# Tuning a nanobody against a Bacteroidota nuclear transport factor 2 family protein

The starting design is a nanobody (VHH) modelled against a nuclear transport factor 2 family protein from Bacteroidota, possibly just one domain of it.

Target: MVTETFAKSFADTWAAAWNAHNLDAILSHYSDNFTIETPMAAKLLAGNEGVVHGKEAVREYWQIGLQRIPDLHFEILDVLTGINSLTIYYINTATGRKSAESLFFNDTGKIHRAFVMYS

Starting nanobody: QVQLQESGGGLVQAGGSLRLSCAVSGILVSLAVMYWYRQAPGKQRELVAIITIDGIIYYADSAKGRFTISRDNTKNTVYLQMDNLKPEDTAVYYCNAKRLLKSYWGQGTQVTVSS

Numbering is sequential along each chain, not by an antibody scheme. All structures and binding outcomes here are computational predictions, with nothing measured.

The nanobody sits along a target helix running through K8, D12, A16 and A20. Its V33, Y35, I50 and Y58 cover that helix, while CDR3 residues L100 and L101 hydrogen-bond to target D12 through their backbone. Off the helix, binder Y37 hydrogen-bonds to target H73, and binder K98 forms a salt bridge with target E75. Each trial mutates the best design so far, called the working design.

## Trial 1: V33->I + Y58->L

With V33->I + Y58->L, predicted affinity decreases sharply. In the starting design, V33 (CDR1) rests against target D12, and Y58 (CDR2) spreads over target A17, A20, N22 and A25. The variant has no reliable pose. Isoleucine may crowd the helix, or leucine may cover less of it than a flat ring, but the effects cannot be separated.

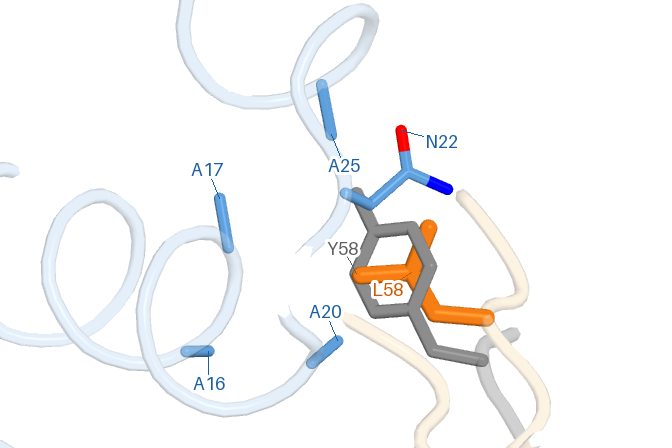
Y58->L beside target A16, A17, A20, N22 and A25, with the old side chain gray, the new one orange and target residues blue. In every panel, a dashed line is a polar contact in that particular model; the text follows the consensus of the predictions, so the two can differ.

## Trial 2: L101->Q

The L101->Q variant is predicted to bind much worse. Leucine contacts target K8 and the strand residues I76, D78 and V79. Glutamine keeps three of these but loses D78 and the backbone hydrogen bond to target D12. A polar amide probably suits this partly hydrophobic patch poorly.

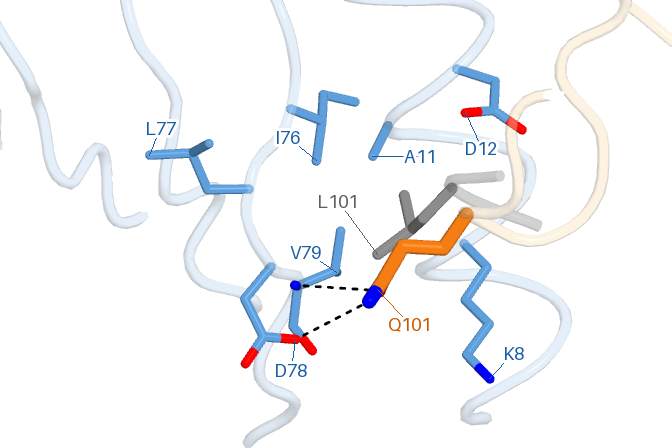
L101->Q with target K8, D12, I76, D78 and V79.

## Trial 3: A32->S + I53->P + K98->Y

Predicted affinity is far lower for A32->S + I53->P + K98->Y. Beforehand, A32 (CDR1) has no stable contact, I53 (CDR2) grazes target S9 and T13, and K98 pairs with target E75. The variant cannot be placed with confidence. Losing lysine's charge beside an acidic surface is a plausible cause, though it is not isolated.

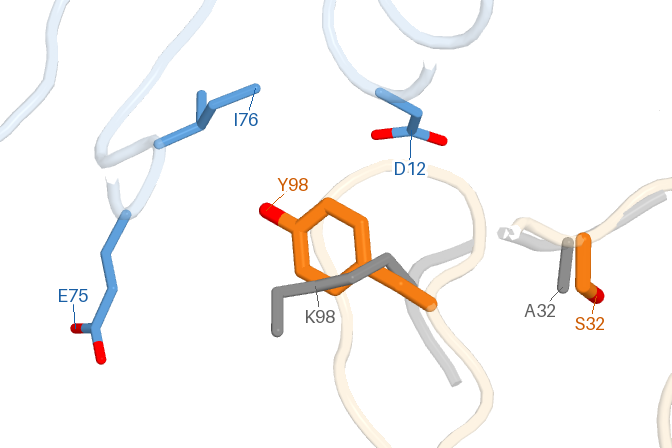
K98->Y and A32->S with target D12, E75 and I76.

## Trial 4: Y35->L + T52->A + Y58->L

Combining Y35->L + T52->A + Y58->L gives a large decrease in predicted affinity. Y35 (CDR1) lies on target A16 and hydrogen-bonds to N19, Y58 covers the A20 region, and T52 (CDR2) has no lasting contact. No dependable pose emerges. Removing two aromatic rings and a hydrogen-bonding hydroxyl may strip too much from the interface.

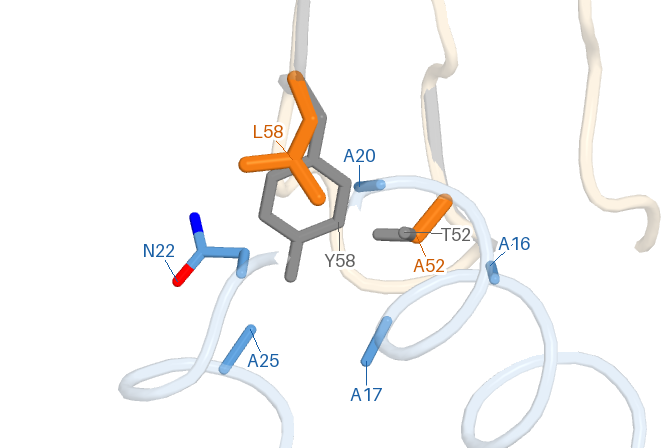
Y58->L and T52->A, overlaid on the earlier pose, with target A17, A20, N22 and A25.

## Trial 5: I53->P + R99->Y

With I53->P + R99->Y, the nanobody is predicted to bind better, and this becomes the working design. Position 53 goes from brushing target S9 and T13 to brushing only T13. Position 99, in CDR3, goes from brushing S9 and D12 to only D12.

These faint contacts don't explain the gain. Proline might stiffen CDR2, but either mutation could be responsible. The result does suggest that P53 alone does not account for trial 3.

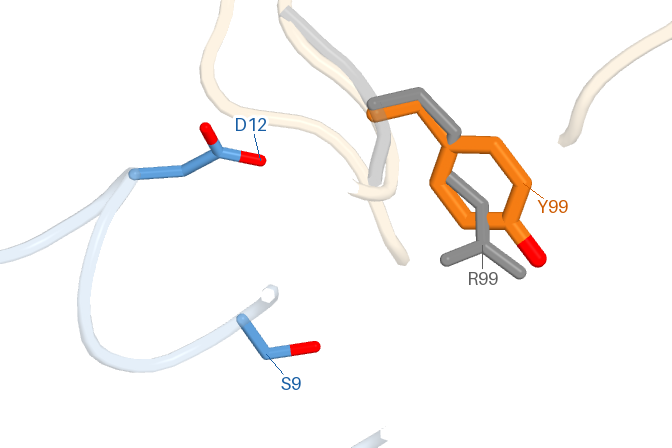
R99->Y beside target S9 and D12.

## Trial 6: L31->T + Y99->P

Predicted affinity decreases steeply with L31->T + Y99->P. L31 (CDR1) has no consistent target contact and Y99 only skims target D12, yet the variant has no trustworthy pose. Proline restricts the backbone and could distort the neighboring binder residues L100 and L101, although this pair cannot establish that.

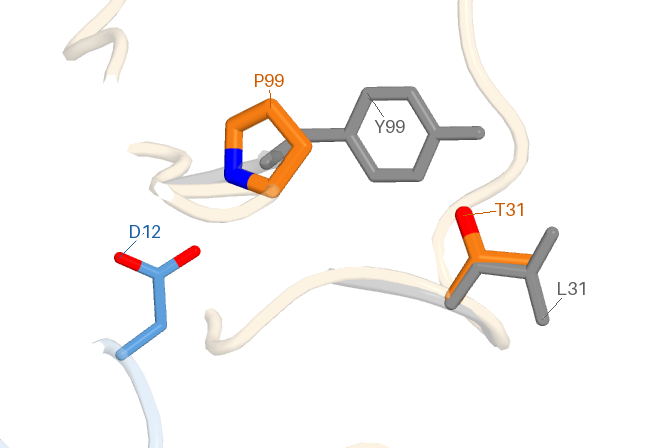
Y99->P and L31->T, overlaid on the earlier pose, near target D12.

## Trial 7: I50->V

After I50->V, predicted affinity is lower. Isoleucine in CDR2 packs against target A16 and A20, whereas valine, one carbon smaller, just reaches A16. Binder L47 and T52 pick up contacts with target A20 and T13, respectively, but the polar links from Y35, Y37 and K98 to target N19, H73 and E75 all disappear. Alanines offer little side chain, so the binder probably has to supply the bulk, and shifts when it cannot.

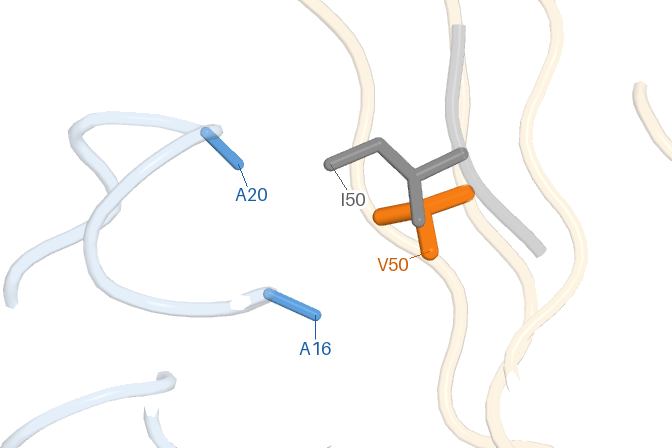
I50->V against target A16 and A20.

## Trial 8: L100->R

L100->R is predicted to bind far worse. Arginine keeps both of leucine's interactions, the packing on target K8 and the backbone hydrogen bond to D12, so the contacts don't show why. Repulsion between arginine and the positively charged K8 is one reasonable inference.

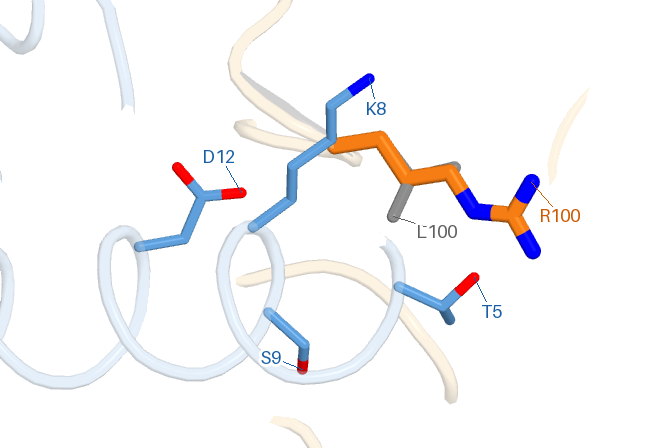
L100->R with target T5, K8, S9 and D12.

## Trial 9: T52->V

Predicted affinity increases with T52->V, which joins the working design. Threonine has no steady contact, while valine lightly touches target A16. The two are similar in shape, with a methyl replacing the hydroxyl, so the gain probably comes from a more nonpolar surface beside the alanine-rich helix.

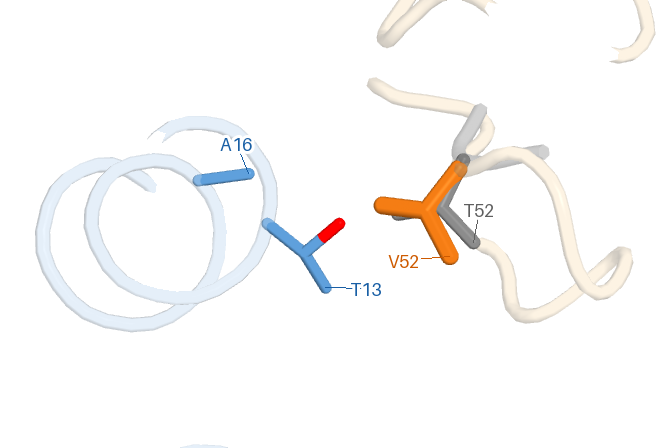
T52->V near target T13 and A16.

## Trial 10: Y99->P

On its own, Y99->P makes predicted affinity much lower. Tyrosine only grazes target D12, but with proline no convincing pose is found. This mutation could therefore account for trial 6 without L31->T. Since both arginine and tyrosine are tolerated here, the likely problem is proline's effect on the CDR3 backbone.

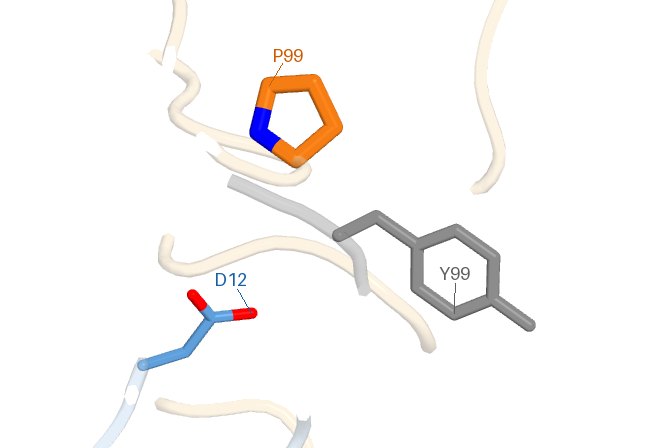
Y99->P beside target D12.

## Trial 11: L28->T + K102->R

L28->T + K102->R leaves predicted affinity essentially unchanged, and neither mutation is kept. Position 28 (CDR1) and position 102 (CDR3) make no stable target contact before or after, which fits the neutral result.

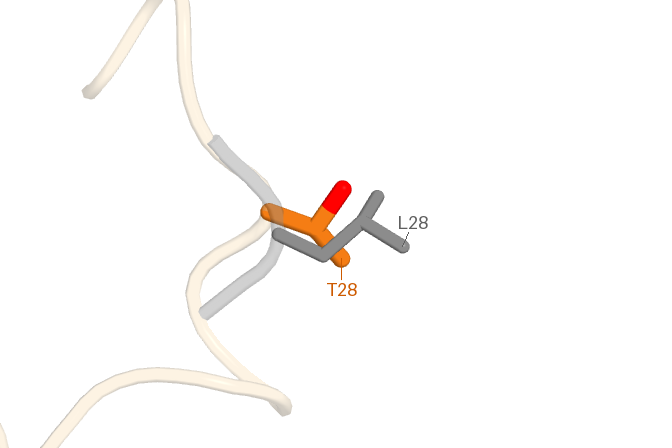
L28->T, with no target residue close enough to draw.

## Trial 12: Y35->H + V52->G

The Y35->H + V52->G variant is predicted to bind considerably worse. Histidine only skims target A16 and lacks tyrosine's hydrogen bond to N19, while glycine gives up valine's light touch on A16. Binder Y37 loses its hydrogen bond to target H73, and binder L47 takes over from I50 on target A20. Shrinking two side chains around A16 seems to unseat the nanobody, though their shares are unknown.

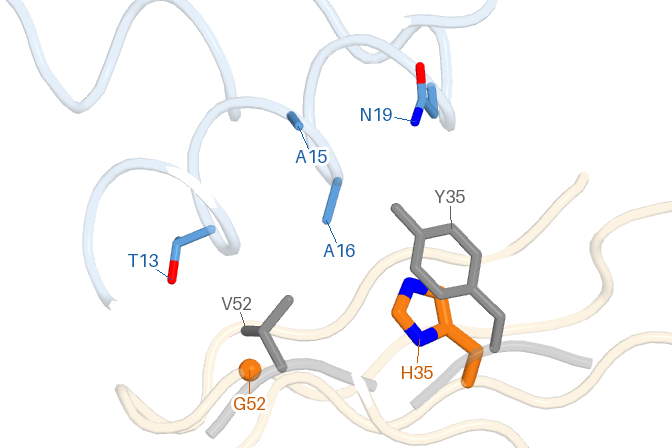
Y35->H and V52->G with target T13, A15, A16 and N19.

## Trial 13: P53->L + L100->R + L101->V

Predicted affinity drops a long way with P53->L + L100->R + L101->V. The mutations replace a residue that brushes target T13 and both leucines on target K8, and the resulting pose is too uncertain to read. L100->R is already very costly alone. Valine may also be too short to reach target I76 and V79, but that is not tested separately.

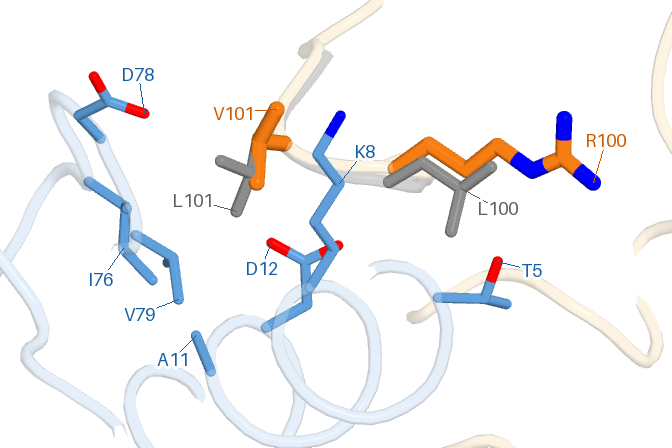
L101->V and L100->R, overlaid on the earlier pose, with target K8, D12, I76, D78 and V79.

## Trial 14: V33->K + L101->R

For V33->K + L101->R, predicted affinity is far lower. V33 packs on target D12, and L101 spans the target's helix and strand. The variant has no reliable placement. Nearby target D12 and D78 might seem to invite positive charges, but long, charged side chains may fit poorly where compact hydrophobic ones sit.

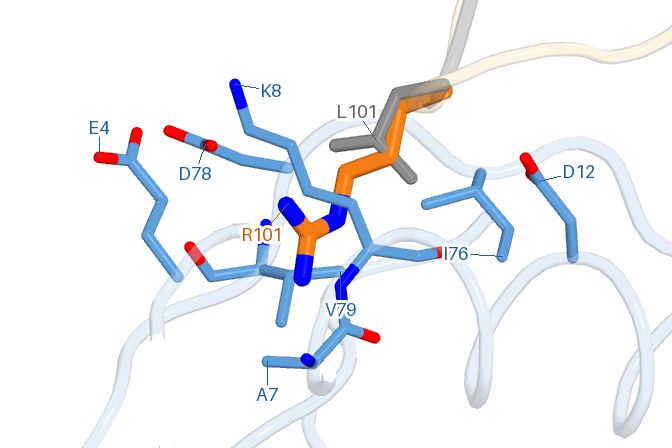
L101->R with target K8, D12, I76, D78 and V79.

## Trial 15: Y35->Q

With Y35->Q alone, predicted affinity decreases. Glutamine holds neither tyrosine's packing on target A16 nor its hydrogen bond to N19. As in trial 12, binder Y37 loses its bond to target H73, and L47 replaces I50 on target A20. Hydrogen-bonding ability alone appears insufficient without tyrosine's reach and broad ring.

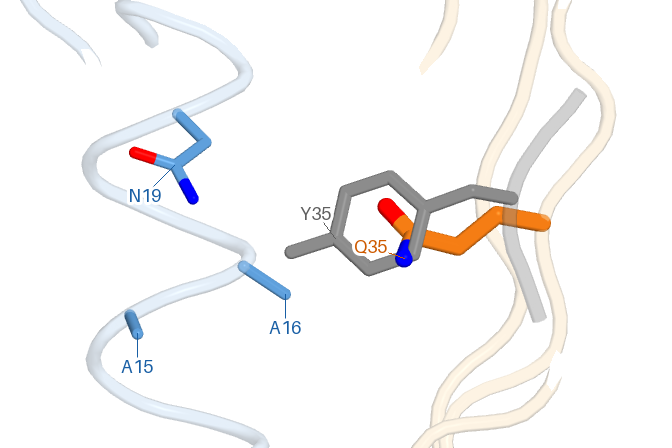
Y35->Q with target A15, A16 and N19.

## Trial 16: L28->T + L31->T + I56->S

Predicted affinity is higher with L28->T + L31->T + I56->S, and all three enter the working design. None of these CDR1 and CDR2 positions contacts the target steadily before or after, and binder Y58 loses its contact with target N22. The contacts leave the gain unexplained. Polar side chains may suit exposed loop positions better, but no single mutation can be credited.

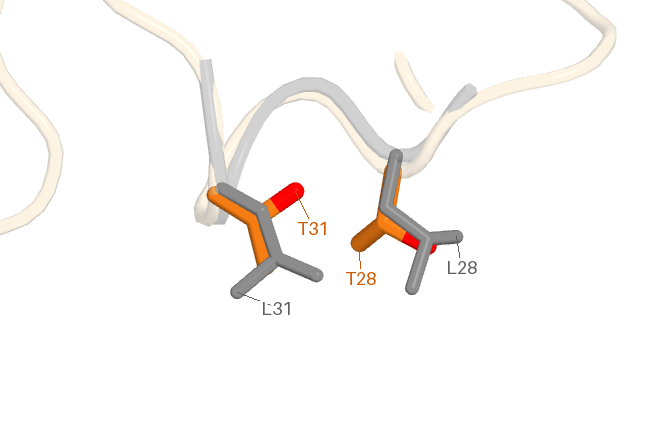
L28->T and L31->T, with no target residue close enough to draw.

## The best design

The trial 16 design is the best overall. It carries L28->T + L31->T + T52->V + I53->P + I56->S + R99->Y, has a confidently modelled interface, and is predicted to bind far better than the start.

Final nanobody: QVQLQESGGGLVQAGGSLRLSCAVSGITVSTAVMYWYRQAPGKQRELVAIIVPDGSIYYADSAKGRFTISRDNTKNTVYLQMDNLKPEDTAVYYCNAKYLLKSYWGQGTQVTVSS

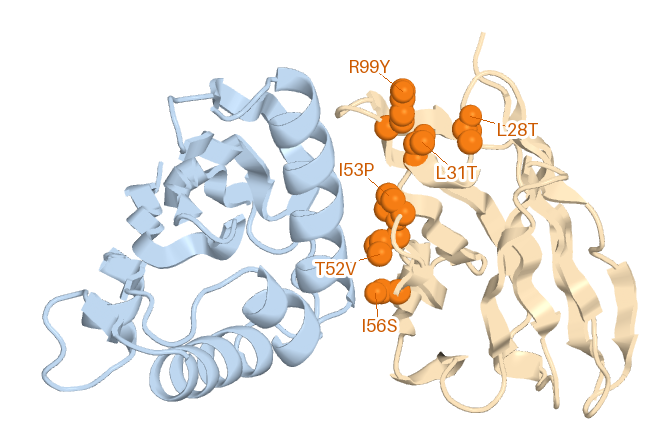
The final complex, with the target pale blue, the binder pale orange and side chains that differ from the start as orange spheres.

## What this target wants

The predictions favor hydrophobic bulk over target A16 and A20, supplied by binder Y35, I50 and Y58, with a small nonpolar V52 alongside. Tyrosine at 35 also reaches target N19, while framework Y37 bonds to target H73. In CDR3, they favor leucines at 100 and 101, both packing on target K8 and bonding to D12 through the backbone, with L101 extending to I76, D78 and V79.

Binder V33 and K98 also pack on target D12 in the final model, where K98 no longer pairs with E75. V33, Y58 and K98 are only mutated in combinations and Y37 never is, so their individual requirements are less certain.

The predictions argue against smaller side chains at 35 or 50, proline at 99, arginine at 100, and polar or charged residues at 101. Every mutation carried forward lies at the rim of the interface or away from it, leaving the central contact residues in place.